# Editing a nanobody against a GYF domain-containing protein

The target is a GYF domain-containing protein from Rhodobacterales.

Target sequence, possibly a single domain: MEKVWHLAVAGEVSGPFSKAALGRKVTDGSLTRETHVWTPGQDGWIRAGEVDELARLFTVLPPPPPPPA

Starting nanobody (VHH), numbered sequentially along the chain: QVQLQESGGGLVQAGGSLRLSCAASGSIASFQYVGWYRQAPGKEREFVAGISRGGELHYADSVKGRFTISRDNAKNTVYLQMNSLKPEDTAVYYCAVMMRRSSGGGPSDGDLRIYWGQGTQVTVSS

Co-folded model of the target and the binder:
Amino acid sequence: MEKVWHLAVAGEVSGPFSKAALGRKVTDGSLTRETHVWTPGQDGWIRAGEVDELARLFTVLPPPPPPPA
Amino acid sequence: QVQLQESGGGLVQAGGSLRLSCAASGSIASFQYVGWYRQAPGKEREFVAGISRGGELHYADSVKGRFTISRDNAKNTVYLQMNSLKPEDTAVYYCAVMMRRSSGGGPSDGDLRIYWGQGTQVTVSS
Repeated sequence: MEKVWHLAVAGEVSGPFSKAALGRKVTDGSLTRETHVWTPGQDGWIRAGEVDELARLFTVLPPPPPPPA
Repeated sequence: QVQLQESGGGLVQAGGSLRLSCAASGSIASFQYVGWYRQAPGKEREFVAGISRGGELHYADSVKGRFTISRDNAKNTVYLQMNSLKPEDTAVYYCAVMMRRSSGGGPSDGDLRIYWGQGTQVTVSS
């Protein structure tokens, strides 16, 4: 059973999203550390950067080197 | 403050159907999200189905094709029609609404509150 998450942006709720879907949103910039998130069992909305379970989503790997230019 | 009351649960044989209702004791016409969640013994509460403010319907993969969420805004009521029930669907079912405490979509999302019902037991015997 995988947790799903809701996002709140400007008071509008979206979701549910899997953790994998949240990872894609971090990559495209639509989810940041400041975005409020909620999952069943969490006490209220919390900024994504403050949720331990999501910490690895905000660990940015260096981009691969570009092809020789 | 919004109070939610679930009803329609009970004991049913596998393959059977139940319809759950969630009646609200206040205006929910402008809620940001409404959903059904469930919790089986020894498990964490999980998403079942939801309706966004824009009217988009969402379902957990485990219930797609079997469950249907709907709402009746005139009655302030949300429904979950559960067909082809399986023993794995046994749980306490909760409705939840997500609402702003004030009108309008201010810049802070800290005004967004989650209200829960007390739950209704669904038991599916094999």

All structures and outcomes here are computed predictions, and real binding may differ.

## Round 1: Leu112Ser

Leu112Ser, in the binder's CDR3, is predicted to impair binding. Both leucine and serine touch target Trp45, but the small, polar serine probably covers the indole ring less well. The starting design remains the reference, the design on which the next edits are made.

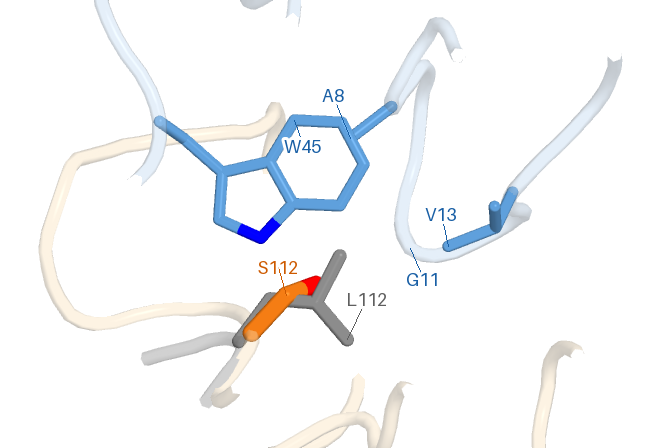
Leu112Ser, with the old side chain in gray, the new one in orange, and target residues including Val13 and Trp45 in blue. Dashes in these pictures mark polar contacts in a single prediction; the discussion ignores those that don't recur across predictions.

## Round 2: Arg53Asp, Met98Val, Gly105Leu

With Arg53Asp in CDR2 and Met98Val and Gly105Leu in CDR3, predicted binding is greatly reduced, and no reliable complex emerges. In the reference, Arg53 forms a salt bridge with target Glu12, Met98 lies against target His6, Val13, Trp38 and Trp45, and Gly105 makes no lasting contact. Aspartate may repel the glutamate and valine may be too short, but these effects cannot be separated.

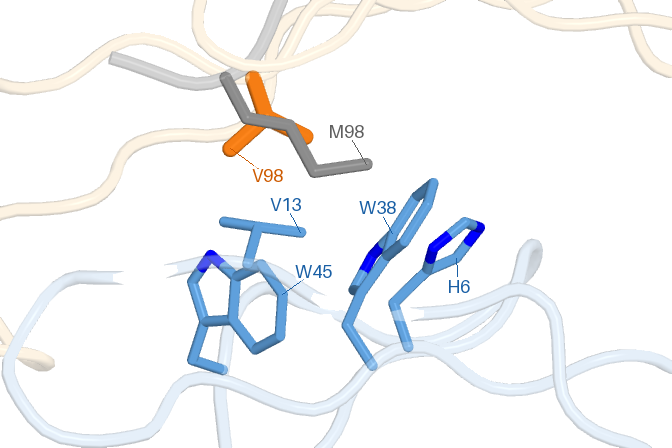
Met98Val beside target His6, Val13, Trp38 and Trp45.

## Round 3: Gly106Glu, Asp109Glu, Leu112Phe

The CDR3 combination Gly106Glu, Asp109Glu and Leu112Phe ranks far worse, and its placement on the target is uncertain. In the reference, Gly106 has no stable contact, while Asp109 rests against target Ala8, Val9 and His36 and hydrogen-bonds to the backbone of Ala10 and Gly11. Glutamate keeps the charge but may overshoot this loop, and phenylalanine may fit poorly beside target Trp45.

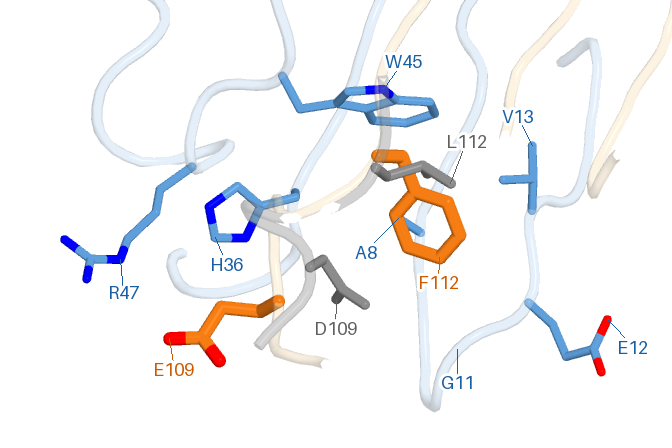
Asp109Glu and Leu112Phe near target Ala8, Gly11, His36 and Trp45.

## Round 4: Gly106Trp, Asp109Thr, Leu112Asp

Gly106Trp, Asp109Thr and Leu112Asp, at the same positions, are strongly disfavored by the calculation. There is no dependable structure to inspect. Threonine may fail to reproduce the hydrogen bonds of Asp109 to the target loop, and Asp112 would put a charge where leucine meets target Trp45.

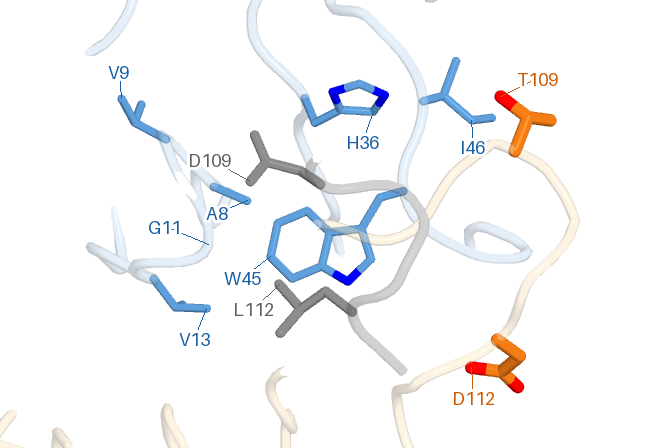
Asp109Thr and Leu112Asp, overlaid on the reference pose, with target Ala8, Gly11, His36 and Trp45.

## Round 5: Arg53Tyr, Gly105Met, Ile114Met

Together, Arg53Tyr, Gly105Met and Ile114Met are predicted to be harmful. Tyr53 gives up the salt bridge to target Glu12, and position 105 still has no regular partner. In CDR3, Ile114 spans target Trp38 and Trp45, whereas methionine reaches only Trp38. Binder Pro107 gains a contact with target Ala10, apparently too little to compensate.

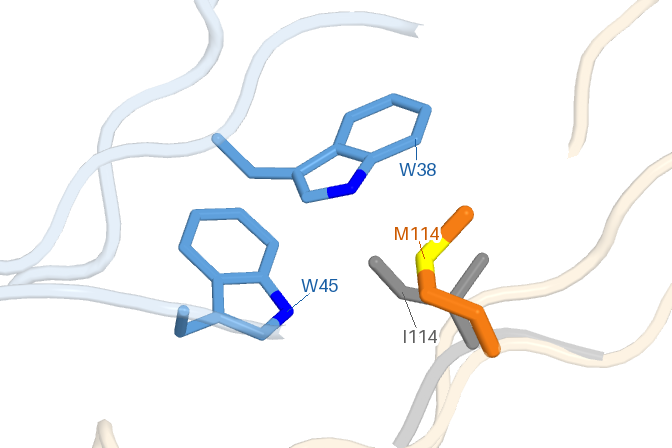
Ile114Met with target Trp38 and Trp45.

## Round 6: His58Ser, Asp109Asn, Leu112Arg

Predicted binding is sharply reduced by His58Ser in CDR2 with Asp109Asn and Leu112Arg in CDR3, and the binder cannot be placed with confidence. In the reference, His58 leans on target Pro16, which serine might not reach. Asparagine resembles Asp109 in shape but lacks the charge that can strengthen hydrogen bonds to backbone NH groups. Arginine replaces a compact hydrophobic side chain with a long, charged one. Any of these could contribute.

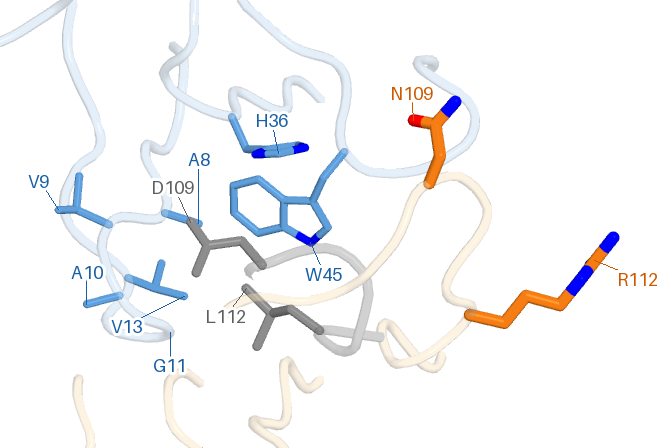
Asp109Asn and Leu112Arg, overlaid on the reference pose, near target Ala10, Gly11, His36 and Trp45.

## Round 7: Gly54Arg

Gly54Arg, in CDR2, is predicted to improve binding. Glycine makes no consistent contact, whereas arginine forms a salt bridge with target Glu12, the partner of binder Arg53 in the starting design. The added positive charge beside this acidic strand residue plausibly explains the gain. This variant becomes the reference.

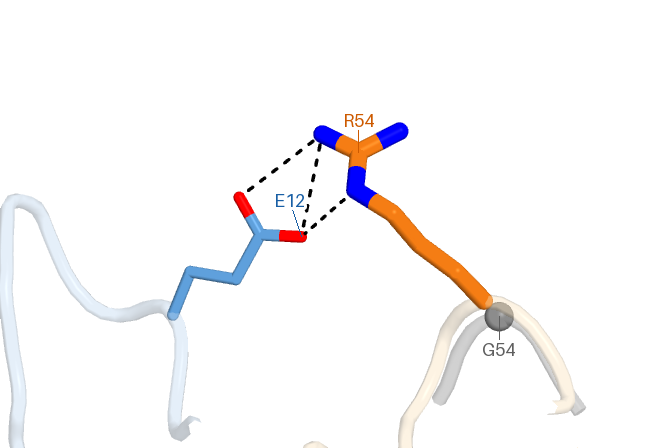
Gly54Arg and target Glu12.

## Round 8: Tyr33Met, Arg54Val, Ile114Val

Tyr33Met in CDR1, combined with Arg54Val and Ile114Val, ranks far worse than the new reference. Methionine keeps the contacts of Tyr33 with target His6 and Val13 but loses both the packing and the backbone hydrogen bond at Gly15. Val54 cannot pair with target Glu12, while Val114 still touches target Trp38 and Trp45. Target Val13 also loses binder Met98 and gains Leu112. The missing polar interactions are likely contributors.

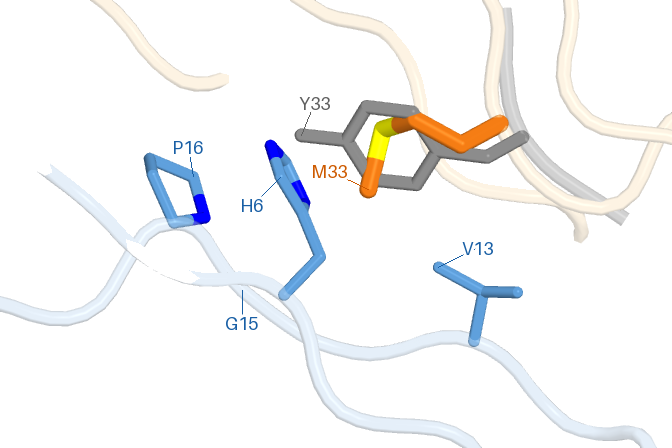
Tyr33Met beside target His6, Val13, Gly15 and Pro16.

## Round 9: Tyr33Phe, Arg54Gly, Ile114Leu

The calculation disfavors Tyr33Phe with Arg54Gly and Ile114Leu. Phenylalanine, lacking the hydroxyl, loses the hydrogen bond to target Gly15 and sits against His6 and Pro16. Gly54 gives up the salt bridge, and Leu114 meets target Trp38 but not Trp45. Target Val13 gains a backbone hydrogen bond with binder Gln32 and a contact with Leu112, which apparently do not offset the losses.

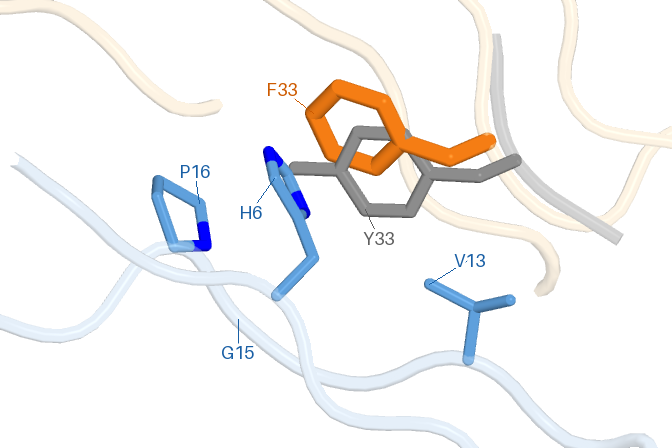
Tyr33Phe with target His6, Val13, Gly15 and Pro16.

## Round 10: Leu112Asp

Leu112Asp alone is predicted to impair binding severely. Aspartate only grazes target Trp45, where leucine makes a hydrophobic contact. The disturbance spreads: binder Tyr33 loses its hydrogen bond to target Gly15, and binder Phe47 and Asp109 part from target His6 and Ala8, respectively, although Ile114 picks up target Gly44. The penalty exceeds that of serine in round 1, suggesting that a negative charge costs more here than lost bulk alone.

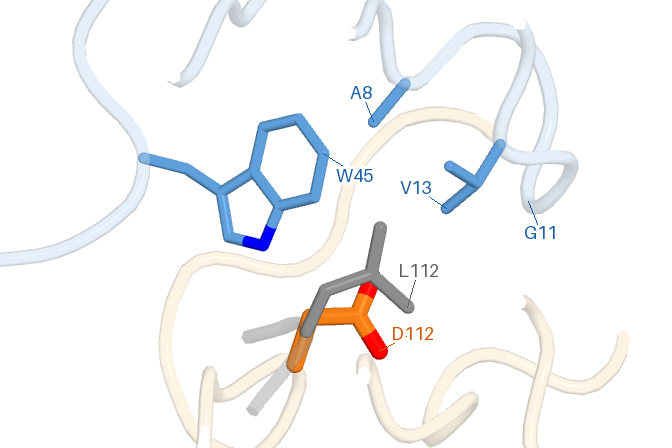
Leu112Asp near target Ala8, Gly11, Val13 and Trp45.

## Round 11: Val34Ile

With Val34Ile in CDR1, predicted binding is improved. Neither side chain has a steady partner on the target, so the contacts do not explain the result. An effect on the nanobody's own packing next to Tyr33 is possible. Ile34 joins Arg54 in the reference.

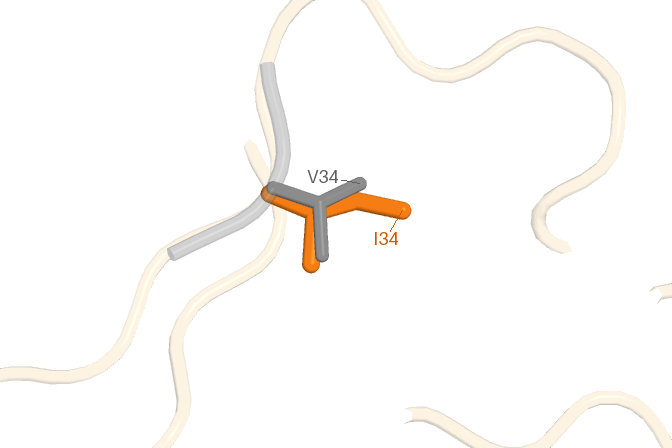
Val34Ile, with no target residue close enough to be drawn.

## Round 12: Gln32Leu, His58Leu, Leu112Glu

Gln32Leu in CDR1, with His58Leu and Leu112Glu, is predicted to be very harmful and yields no trustworthy arrangement of the complex. In the reference, Gln32 touches target Gly11 and Val13, while His58 contacts target Pro16 and hydrogen-bonds to the Gly15 backbone, a bond that a leucine side chain cannot make. Glu112 is a likely culprit by analogy with round 10, though it is not tested alone.

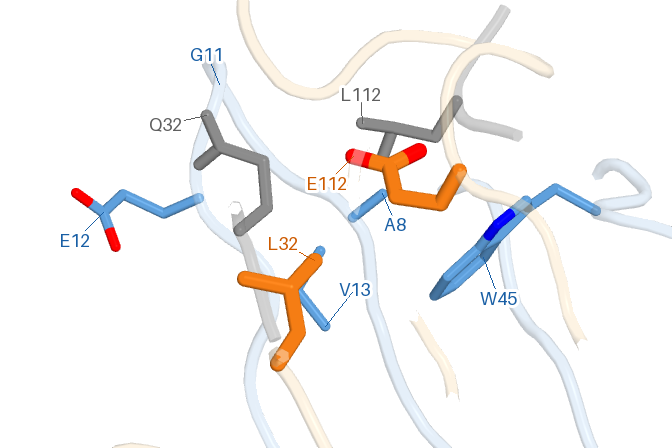
Leu112Glu and Gln32Leu with target Gly11, Val13 and Trp45.

## Round 13: Gln32Arg, His58Tyr, Ser102Pro

The set Gln32Arg, His58Tyr and Ser102Pro, one edit in each CDR, ranks better. Arg32 leaves target Val13 but stays against Gly11 and adds a hydrogen bond to its backbone. Tyr58 trades histidine's hydrogen bond and Pro16 contact for packing along target Ser14, Gly15 and Phe17, a stretch that may suit the larger ring. Pro102, like serine, makes no stable contact, but could stiffen CDR3.

Binder Arg45, Phe47 and Asp109 lose packing against target Pro40, Val4 and Ala10, respectively. The net gain cannot be assigned to one edit, and all three enter the reference.

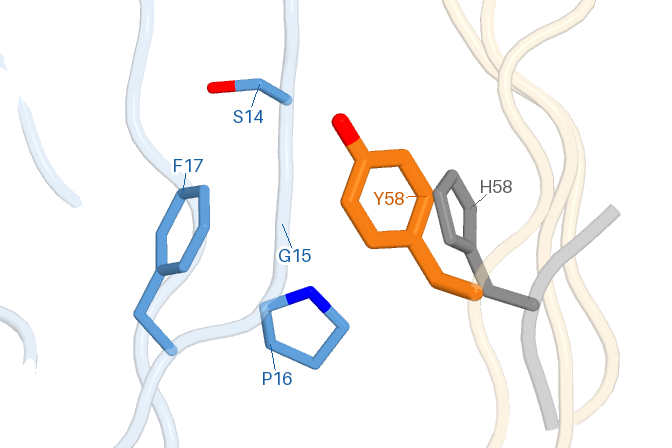
His58Tyr alongside target Ser14, Gly15, Pro16 and Phe17.

## Round 14: Ser52Thr, Leu112Asn, Ile114Leu

Ser52Thr in CDR2, together with Leu112Asn and Ile114Leu, greatly reduces predicted binding and leaves the binding mode unresolved. Ser52 only brushes target Val13 in the reference. The other edits alter the side chains covering target Trp45: asparagine is polar, and Leu114 already misses that ring in round 9. Poorer packing there is a reasonable guess.

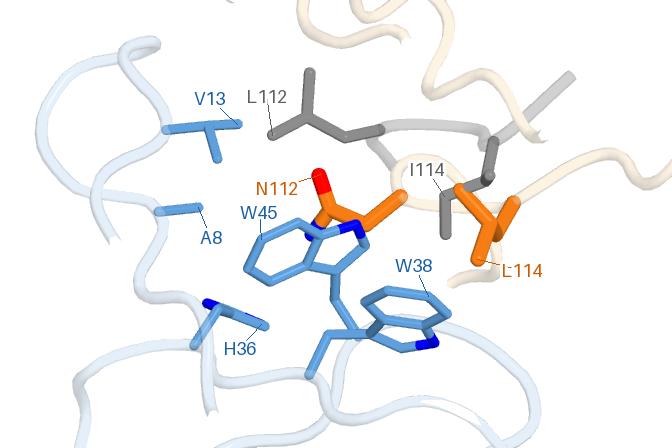
Leu112Asn and Ile114Leu near target His36, Trp38 and Trp45.

## Round 15: Ile114Tyr

On its own, Ile114Tyr is heavily disfavored by the calculation. Isoleucine fits against target Trp38 and Trp45, whereas the tyrosine variant has no well-defined position on the target. The site probably lacks room for a long, rigid ring, even though its neighbors are aromatic.

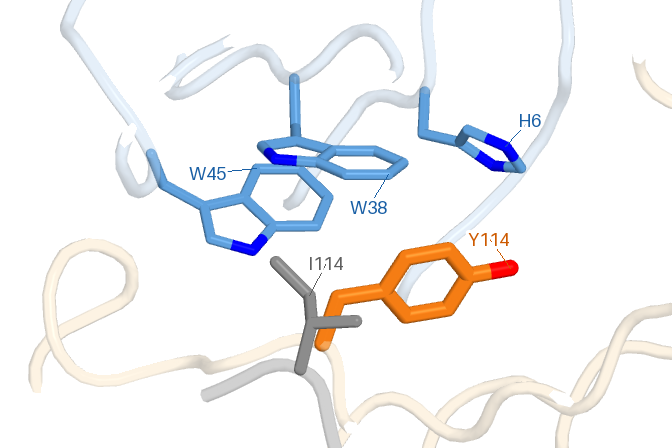
Ile114Tyr beside target His6, Trp38 and Trp45.

## Round 16: Tyr33Leu

Tyr33Leu ranks far worse. Leucine still meets target His6 and Val13, but neither touches Gly15 nor hydrogen-bonds to its backbone. Nearby, binder Arg32 gains target Val13, and Tyr58 exchanges target Ser14 for Pro16. As rounds 8 and 9 also suggest, hydrophobic contact seems insufficient here without the reach and hydroxyl of tyrosine.

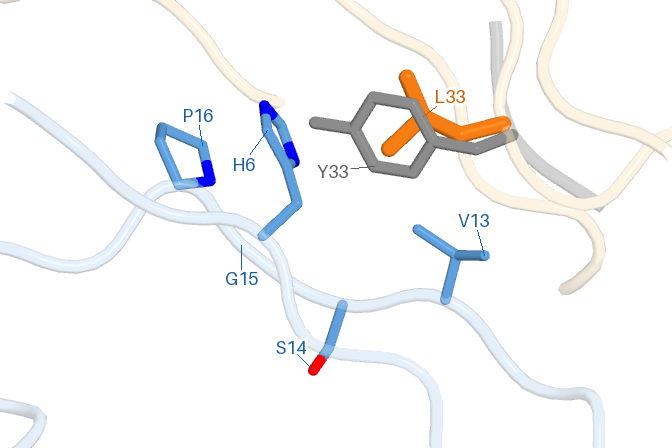
Tyr33Leu with target His6, Val13, Ser14, Gly15 and Pro16.

## Round 17: Arg32Ser, Ser52Trp, Arg100Thr

Arg32Ser, Ser52Trp and the CDR3 edit Arg100Thr are predicted to impair binding strongly, with no reliable geometry for the complex. Serine is probably too short to keep the hydrogen bond of Arg32 to target Gly11. Ser52 and Arg100 make only glancing contact with target Val13 and Gly11, respectively, but a light contact need not mean there is space for tryptophan.

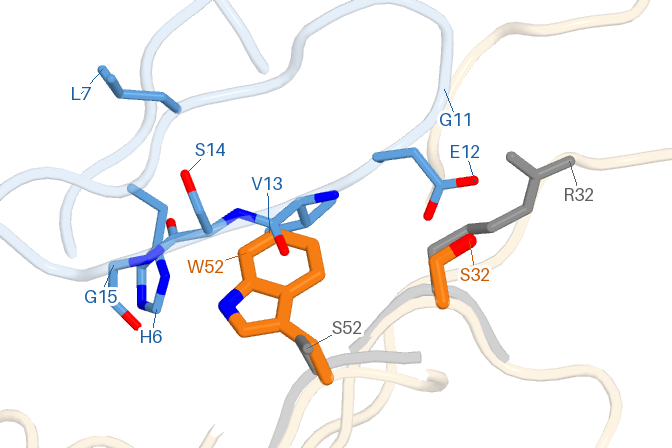
Ser52Trp and Arg32Ser, overlaid on the reference pose, near target Gly11, Glu12, Val13 and Ser14.

## Round 18: Arg53Met

Predicted binding is essentially unchanged by Arg53Met. The salt bridge with target Glu12 gives way to methionine packing against the same residue. Either the charge pair adds little or the packing makes up for it. The reference keeps Arg53.

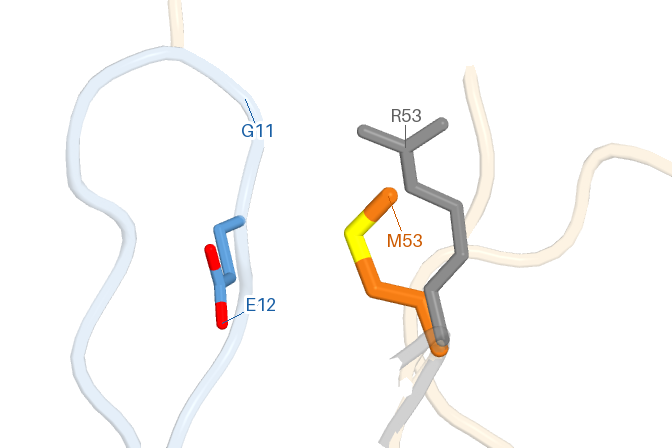
Arg53Met with target Gly11 and Glu12.

## Round 19: Arg54Gly

Arg54Gly is predicted to be harmless, ranking about level with the reference. By now Arg54 only skims target Glu12, so glycine, which makes no lasting contact, has little to lose. The benefit seen in round 7 appears to depend on the surrounding sequence. The reference keeps Arg54.

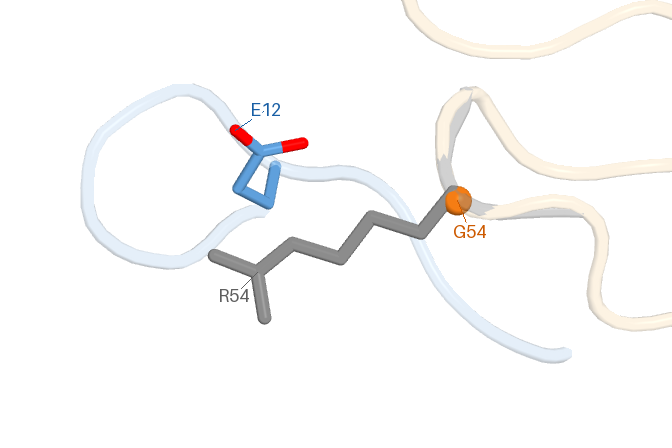
Arg54Gly and target Glu12.

## The final design: Gln32Arg, Val34Ile, Gly54Arg, His58Tyr, Ser102Pro

The best design is the reference set in round 13. It ranks far better than the starting nanobody, and its interface is predicted with confidence.

Final sequence: QVQLQESGGGLVQAGGSLRLSCAASGSIASFRYIGWYRQAPGKEREFVAGISRRGELYYADSVKGRFTISRDNAKNTVYLQMNSLKPEDTAVYYCAVMMRRPSGGGPSDGDLRIYWGQGTQVTVSS

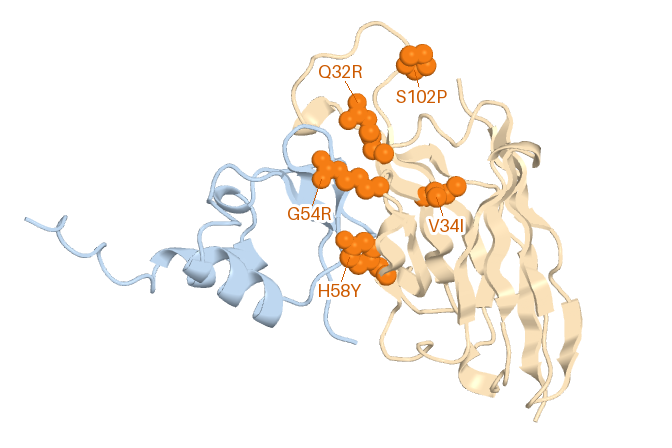
The whole final complex, with the target in pale blue, the binder in pale orange and side chains that differ from the start as orange spheres.

## What this target wants from a binder

The predictions favor hydrophobic cover for target Trp38 and Trp45, supplied by binder Met98, Leu112 and Ile114. Leucine is preferred to serine and especially aspartate at 112, and isoleucine is strongly preferred to tyrosine at 114. The unedited framework extends this surface: Tyr37 and Trp116 meet target Trp38, Tyr37 also hydrogen-bonds to target His6, and Phe47 lies against target His6 and Pro16.

They also favor side chains that hydrogen-bond to the target's backbone. Tyr33, reaching target Gly15, has the clearest support. Asp109 engages target Ala10 and Gly11, and every variant replacing it ranks far worse, although it, like Met98, is only changed alongside other positions. Arg32 at target Gly11 and an aromatic Tyr58 near target Phe17 are favored as a group with Pro102, and Ile34 helps without a direct contact.

Positive charge near target Glu12 can improve predicted binding, but in the final design either Arg53 or Arg54 can be replaced singly at little cost. The changes the predictions most clearly advise against are a small polar or acidic residue at 112, a bulky ring at 114, and the loss of tyrosine at 33.